# Minibinder mutations against an actinomycete L,D-TPase domain protein

This site asks a binder to satisfy exposed backbone hydrogen-bonding groups while fitting a patchwork of small polar, aromatic and charged side chains. Any polar group it covers gives up water and needs a new partner. The target is an L,D-TPase catalytic domain-containing protein from Actinomycetes, and the binder has 77 residues.

Target sequence: MYRPVIAALATAGALLLSSGCGTETSDDGAAPPPGPSAASSVAADAGEGPSATPSASAPASPSVSASASASASASASASKKPGPAGSSRTSPKPGAKEEPAPAAQEKAPAPSFPVPVSVGDSTQVITVDASGSYATVTAWQKGSSGWKPQFSTTAGRVGSNGVTNGSTRKQNTSTTPSGTYTLTEGFGVQAGGTSMPYTVVNSSHWWVQDPESKFYNSMHTEAGADFPLTEKGERGSEHLVNYPTQYAKALVIDYNRWPAVPGRGAGIFLHVNGSGATAGCVSVPRATMDRIMAWISPSAHPRIAIG

Starting binder: GTYYLTLEDDDEDPRTLILSLYDEDGNELYMITAQNPDNPDPGDDDGLDDDDRQADFRRNFRKAMRLVRDVIEDDEQ

Predicted complex (target, then binder):
């Protein structure tokens, strides 16, 4: 186990070590009653296929080990070509008097979002900036002086085949859909610690991935199911309690929901890291997920933007 | 002012490092989580060795420290 390391940063010449402050967790958010049952009217869906949380359902994704060998590194080096800062000069007038801009101050301008974001009326945005199956995930709050980052992780995960165009994504491709989506509800095997509409799930809850089900891409119980109660096969759905680590707490990413188009994929969530890449969800460390759940609010019209 | 920066692994998931910034009153100003290079994810058999993981960690840590500076400057006005 790693021991806490504390460093005091002094800007006015006073130094003070504060042990223990770095271990604070906020699990006492003013939790509204878990899921006013009406808000949980959306039936559960079990991520995309049995491997929507591949850390659990398709852990032996042997294709991942093969593809990680060549294409990932090649495309990563090509797409991560850093240089644009160097190649995009922009002395717009070749004949003009050159004035070296005296950027003496180190004050960086407020950053734009690292991925395209359609903010709409939202005041809370989560950005997912993916590279291969890894992602930097950042929570942003709109304040009086613009959008400010609140917390982040560099240990986020996305689909083992990376991010793909959300408008053409297909089910069972191990890809995460790009785009901006609303976050309107969550679920988990544990209490959410959140003001979002939230369902504490039990063994009767499924997220429906059967493309032939009228409940496709929604949460549903075993009672009244028109879909097979199995995680296996092309008509399998996700049995949410089977993932107590990943689905300790989760938010539903509103990809392919209204209407849900069969074949485009179901069960795209923001959840806790399992082992390795996802099958299409976005995942973050538990500490980050706990912070997201406490921070996120339905009145902020929160959105997640994946790129 | 005086600020505190803590770095610790997550008690619930030792694959995760937590970097937290506090003001002198103990209010959290920012938090960043990262992969712990000394305790990698066992599900990632992607061929990365310890040197690659440490290089990724150092790169991300430098980015985090620049952000910490920006947060402190904003707090001090």
């Amino acid at each position: 186990m790693y021991r806490p390391v504390i460093a005091a940063l002094a800007t006015a010449g006073a130094l003070l070590l504060s042990s223990g402050c770095g271990t604070e967790t906020s699990d006492d958010g003013a939790a509204p009653p878990p899921g006013p049952s009406a808000a949980s009217s959306v039936a559960a869906d079990a991520g995309e296929g049995p491997s929507a949380t591949p850390s659990a359902s398709a852990p032996a994704s042997p294709s991942v080990s093969a593809s990680a060998s060549a294409s990932a590194s090649a495309s990563a080096s090509a797409s991560k070509k850093p240089g644009p800062a160097g190649s995009s000069r922009t002395s717009p007038k070749p004949g003009a008097k050159e004035e070296p801009a005296p950027a003496a101050q180190e004050k960086a301008p407020a950053p734009s979002f690292p991925v395209p974001v359609s903010v709409g009326d939202s005041t809370q945005v989560i950005t997912v900036d993916a590279s291969g199956s890894y992602a930097t995930v950042t929570a942003w709050q709109k304040g009086s002086s613009g959008w400010k980052p609140q917390f982040s992780t560099t240990a986020g995960r996305v689909g083992s085949n990376g991010v793909t165009n959300g408008s053409t994504r297909k089910q069972n491709t191990s890809t995460t859909p790009s785009g901006t989506y609303t976050l309107t509800e969550g679920f988990g095997v544990q209490a959410g610690g959140t003001s979002m509409p939230y369902t504490v799930v039990n063994s009767s809850h499924w997220w429906v991935q059967d493309p032939e089900s009228k409940f496709y891409n929604s949460m549903h119980t075993e009672a009244g199911a028109d879909f097979p109660l199995t995680e296996k096969g092309e008509r399998g759905s996700e049995h949410l309690v089977n993932y107590p680590t990943q689905y300790a707490k989760a938010l539903v990413i509103d990809y392919n929901r209204w209407p849900a188009v069969p074949g485009r994929g179901a069960g795209i969530f923001l959840h806790v890291n399992g082992s390795g890449a996802t099958a299409g969800c976005v995942s973050v460390p538990r500490a980050t997920m706990d912070r997201i759940m406490a921070w996120i609010s339905p009145s902020a019209h929160p959105r997640i933007a994946i790129g | 002012g005086t600020y505190y920066l803590t770095l610790e692994d997550d008690d619930e998931d030792p694959r995760t490092l937590i970097l937290s910034l506090y003001d002198e009153d103990g209010n959290e100003l920012y938090m960043i989580t990262a992969q712990n290079p000394d305790n990698p994810d066992p599900g990632d058999d992607d061929g990365l060795d310890d040197d690659d993981r440490q290089a990724d960690f150092r790169r991300n840590f430098r980015k985090a420290m620049r952000l910490v500076r920006d947060v402190i400057e904003d707090d001090e006005q």

All structures and outcomes here are computed predictions, with no laboratory measurement behind them. Each trial makes one mutation in the template, the best design so far, and is compared with it. The modelled pose generally moves between variants, so explanations are inferences.

## Trial 1: L17P

L17P, in the binder's second strand, is predicted to impair binding. Leucine rests against target Y2, whereas proline finds no lasting partner. Proline also lacks a backbone NH and may distort the strand. The starting design remains the template.

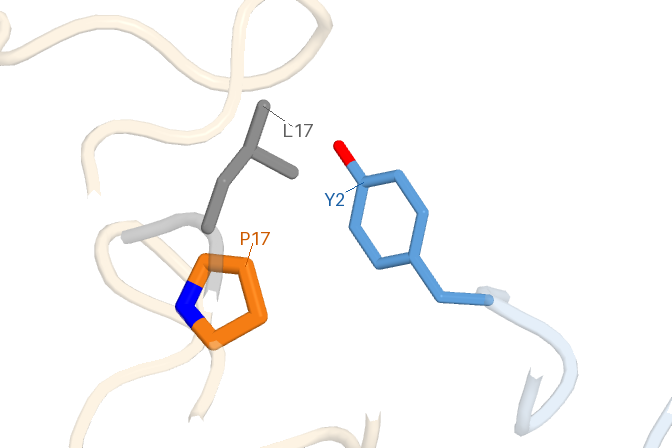
L17P beside target Y2, with the old side chain gray, the new one orange and target residues blue. The close-ups each come from a single predicted structure, whose polar contacts are dashed; the description keeps to bonds found in a majority of the models.

## Trial 2: D44Y

The loop mutation D44Y leaves predicted affinity about the same and is not kept. Aspartate hydrogen-bonds to target Y134 and forms a salt bridge with target R157, while tyrosine only grazes them. The contacts do not explain why this loss is tolerated.

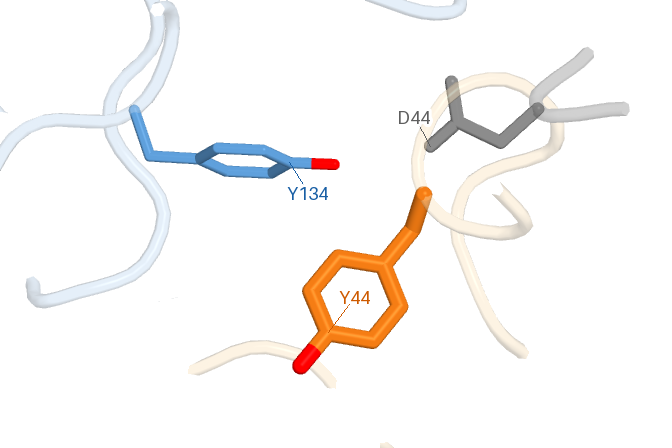
D44Y near target Y134, with the old binder laid onto the new pose.

## Trial 3: D9I

D9I, in the first strand, has little effect on predicted binding. Aspartate lies against target M1 and Y2 and hydrogen-bonds to the Y2 backbone. Isoleucine only brushes target Y2 and R3, suggesting that the hydrogen bond is dispensable. The template keeps D9.

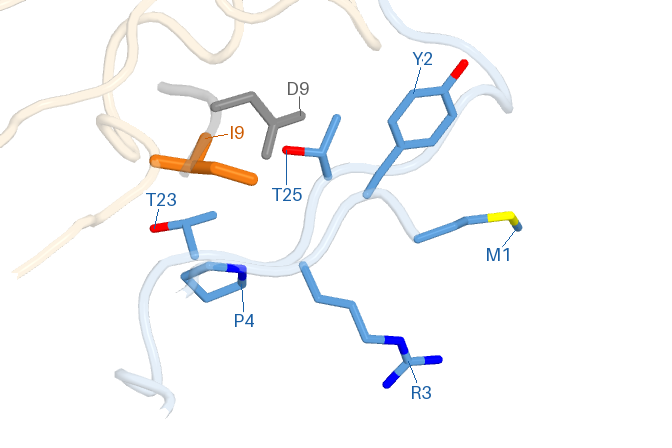
D9I among target M1, Y2, R3 and P4.

## Trial 4: A34Q

With A34Q, in the third strand, affinity is expected to hold steady. Alanine lightly touches target T153, T154 and A155, and glutamine stays at the fringe of the latter two. Its amide gains no hydrogen bond to the target, and the template is unchanged.

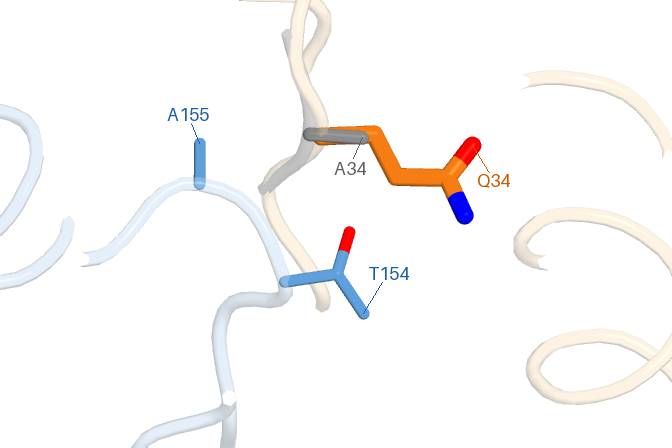
A34Q near target T154 and A155, with the old binder overlaid on the new pose.

## Trial 5: T33L

T33L is predicted to impair binding severely and is rejected. In the third strand, threonine pairs its backbone with target S152 and T154 and hydrogen-bonds to target T153 and T288. The leucine variant cannot be placed reliably, so its contacts are unknown. Replacing a hydroxyl with a bulkier hydrocarbon probably disrupts this polar network.

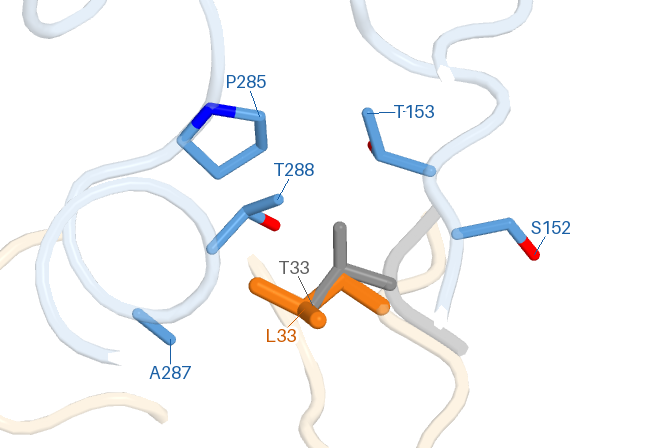
T33L laid onto the earlier design's pose, with target S152, T153, P285, A287 and T288.

## Trial 6: A34L

A34L is expected to enhance affinity and enters the template. Like alanine, leucine only skims target T154 and A155. As the binder resettles, its Y4 meets target I6, while its L5 and L7 lose interactions with target L9 and V5. Direct contacts do not explain the gain. Since glutamine is neutral here, nonpolar bulk may help the binder's own packing.

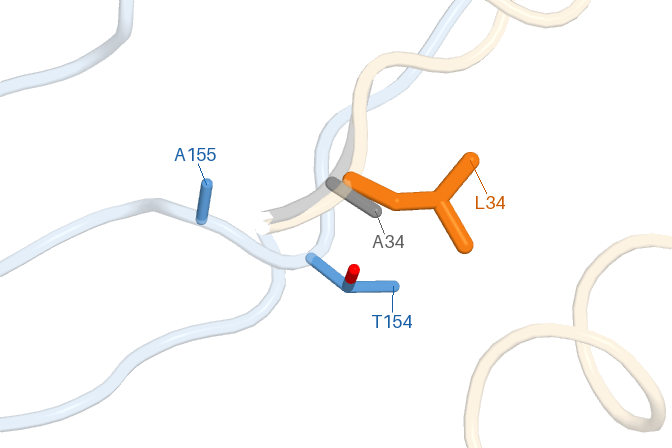
A34L near target T154 and A155, with the old binder overlaid on the new pose.

## Trial 7: R69V

In the helix, R69V is expected to reduce affinity, so arginine stays. Arginine has no consistent target partner in the template, whereas valine reaches target L15. Binder Y4 meanwhile leaves target I6. Valine's weaker preference for helices may outweigh its new nonpolar contact.

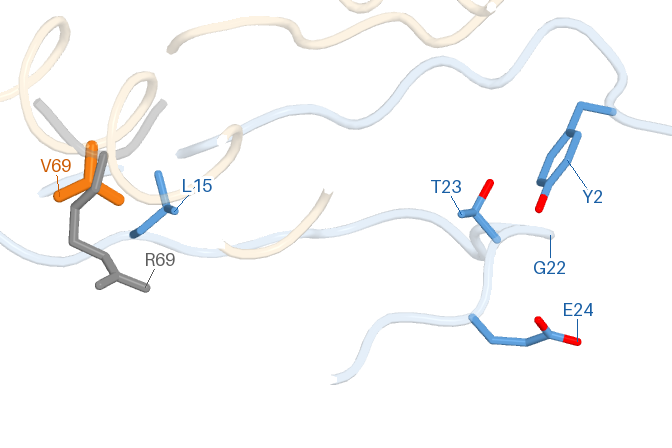
R69V with target Y2, L15, G22, T23 and E24.

## Trial 8: D9K

Predicted binding hardly changes with D9K, which is not retained. In the current template, binder D9 no longer engages the target steadily, and lysine does not either. Tolerance of a charge reversal suggests that electrostatics matter little here.

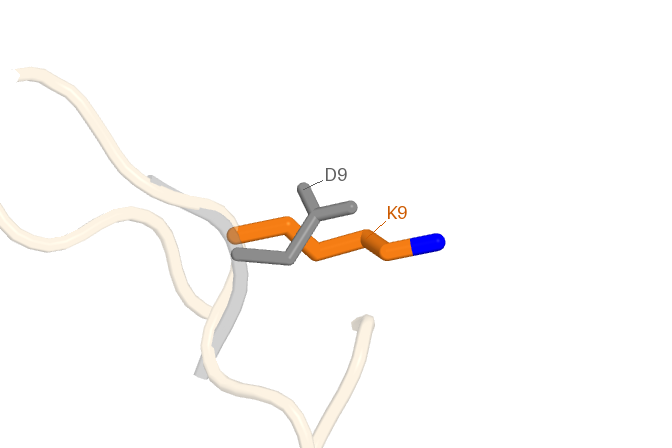
D9K with the old binder overlaid on the new pose and no target residue near enough to draw.

## Trial 9: D10E

D10E, in the first strand, is predicted to impair binding. Aspartate scarcely reaches target A287, while the longer glutamate lies against it and hydrogen-bonds to its backbone. These added contacts do not account for the decline, though restraining and desolvating a flexible carboxylate may be costly. The template keeps D10.

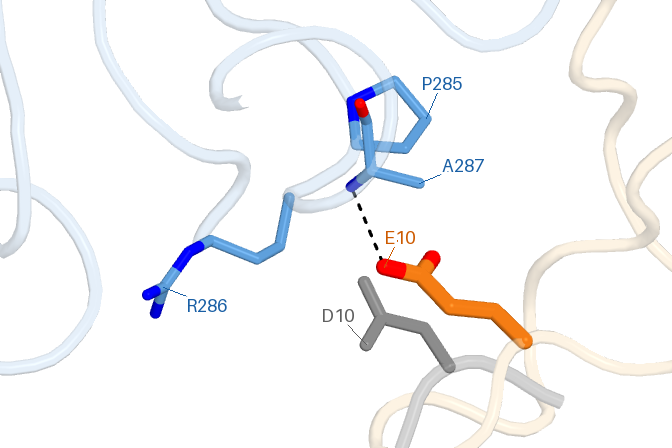
D10E beside target P285, R286 and A287.

## Trial 10: L67M

The helix mutation L67M is predicted to improve binding and joins A34L in the template. Leucine makes glancing contact with target S152, and methionine with both S152 and T136. Elsewhere, binder L7 regains its backbone pairing with target V5, and binder L17 and N36 settle against target Y2, although binder Y4 leaves target I6. The flexible, unbranched methionine may let the whole binder seat better.

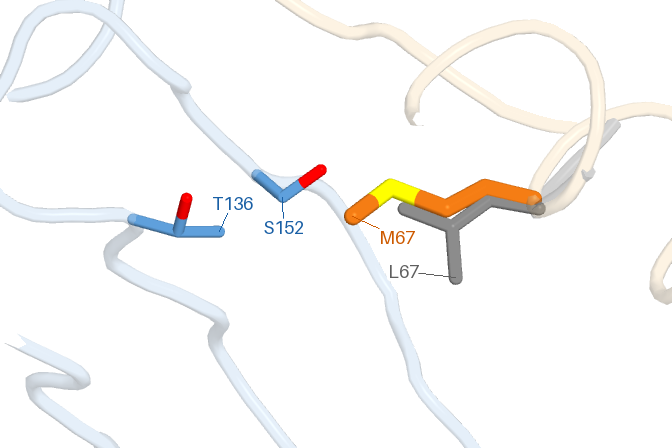
L67M near target T136 and S152, with the old binder overlaid on the new pose.

## Trial 11: D9Q

D9Q is expected to leave affinity much as it is, and the template stands. Aspartate now leans on target Y2, a contact that glutamine gives up. Binder Y3 and L7 also lose backbone pairing with target L9 and V5, with no evident cost. Position 9 thus accepts nonpolar, positive and neutral polar replacements.

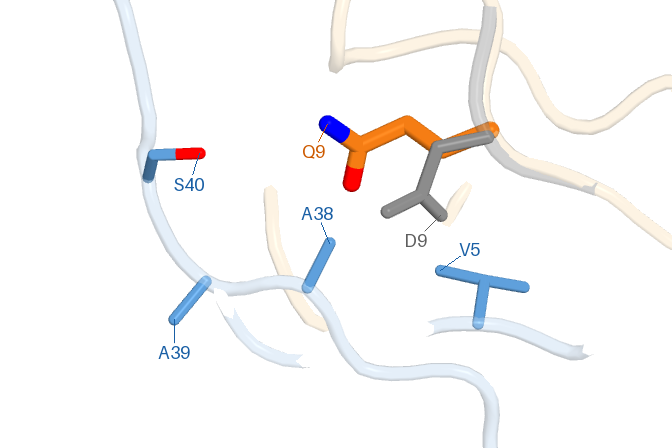
D9Q with target V5, A38, A39 and S40, the old binder overlaid on the new pose.

## Trial 12: N36M

N36M, in a loop, is expected to reduce affinity sharply and is discarded. Asparagine sits against target Y2, but methionine holds no stable contact. Binder L17 and P37 also lose Y2, and binder E8 loses target P4. A new salt bridge from binder E12 to target R286 does not compensate. Asparagine may support a loop shape that cradles Y2.

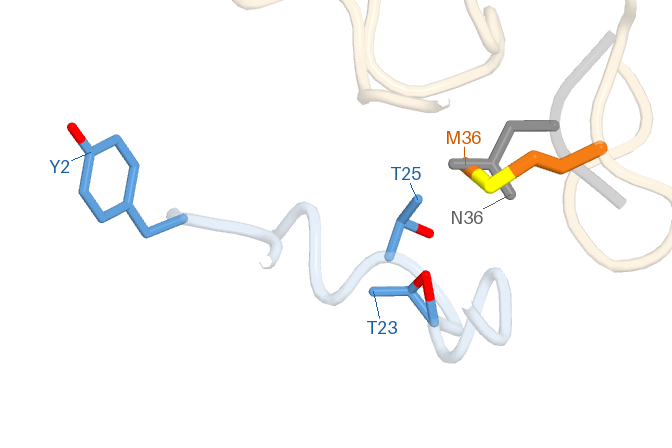
N36M with target Y2, T23 and T25.

## Trial 13: D38A

D38A makes no clear difference to predicted binding and is not adopted. This loop aspartate hydrogen-bonds to the backbone of target M1, and alanine loses that contact. A bond to a potentially mobile chain end may be worth little.

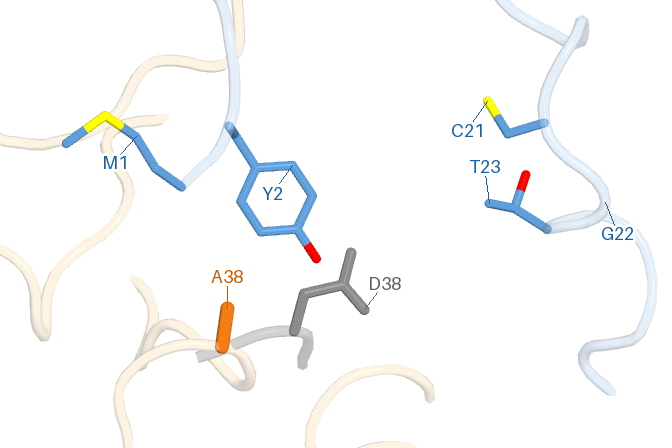
D38A with target M1, Y2, C21, G22 and T23.

## Trial 14: D56M

D56M, in the helix, is expected to enhance affinity and is carried into the template. Aspartate has no regular target partner, whereas methionine lies against target Y134. Its polarizable, nonpolar side chain suits an aromatic ring, which plausibly explains the gain. New packing of binder K63 with target T136 and binder D74 with target K148 may contribute.

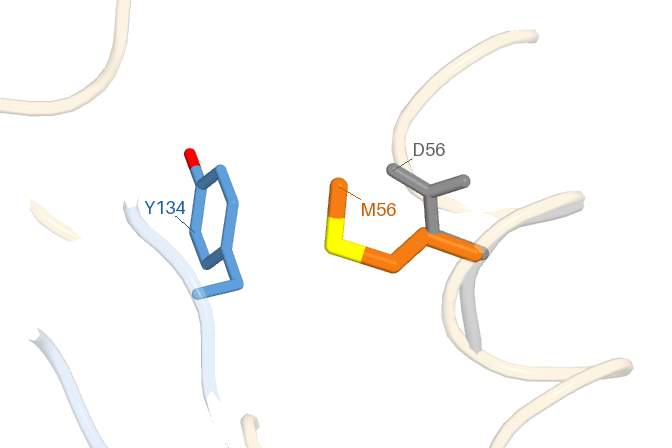
D56M beside target Y134, with the old binder overlaid on the new pose.

## Trial 15: Y30F

Y30F, in the third strand, is predicted to be roughly neutral for binding, so tyrosine stays. Both rings cover target P149, Q150 and F151, but phenylalanine lacks the hydrogen bond to target S152. The ring may matter more than the hydroxyl, or new packing by binder M31 and I32 may offset the loss.

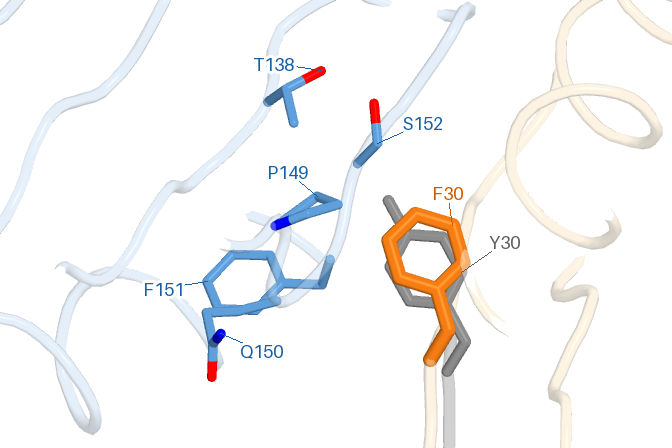
Y30F with target T138, P149, Q150, F151 and S152.

## Trial 16: M31E

M31E, also in the third strand, is predicted to impair binding and is not kept. Both residues pair with the backbone of target S152 and lie along target R291, and glutamate adds a salt bridge to that arginine. The bridge may not repay the cost of stripping water from the carboxylate.

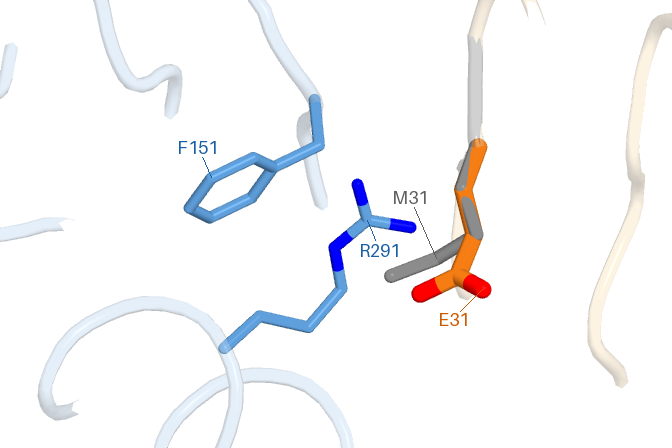
M31E near target F151 and R291, with the old binder overlaid on the new pose.

## A34L, L67M and D56M together

The best design carries these three mutations and is predicted to bind far better than the start.

Final binder: GTYYLTLEDDDEDPRTLILSLYDEDGNELYMITLQNPDNPDPGDDDGLDDDDRQAMFRRNFRKAMRMVRDVIEDDEQ

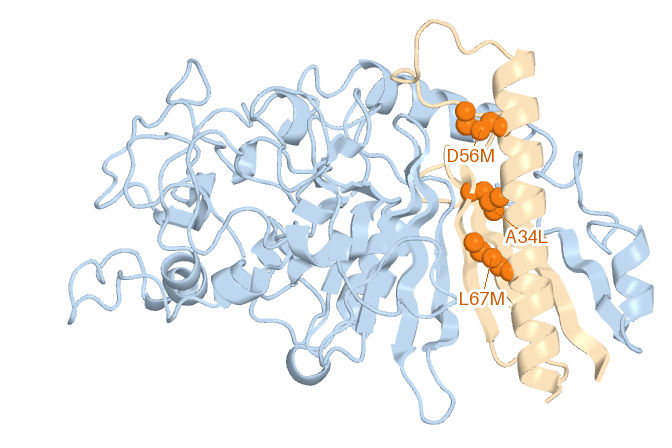
The final complex, with the target pale blue, the binder pale orange and the side chains introduced by A34L, D56M and L67M as orange spheres.

## What this target wants

The predictions favor backbone pairing along two target strands: the binder's first strand with target V5 to T11, and binder M31 and T33 with target S152 and T154. On the binder, they favor a small hydroxyl-bearing residue at 33, an aromatic ring at 30, and methionine over glutamate at 31. Methionine at 56 covers target Y134, while leucine at 34 and methionine at 67 appear to help indirectly.

Binder L17 and N36 are worth keeping, although neither holds a steady target contact in the final model. Binder positions 9, 38 and 44 tolerate the replacements tried. The predictions disfavor leucine at 33 and methionine at 36 most strongly, followed by proline at 17, valine at 69 and glutamate at 10 or 31, even where these add a contact.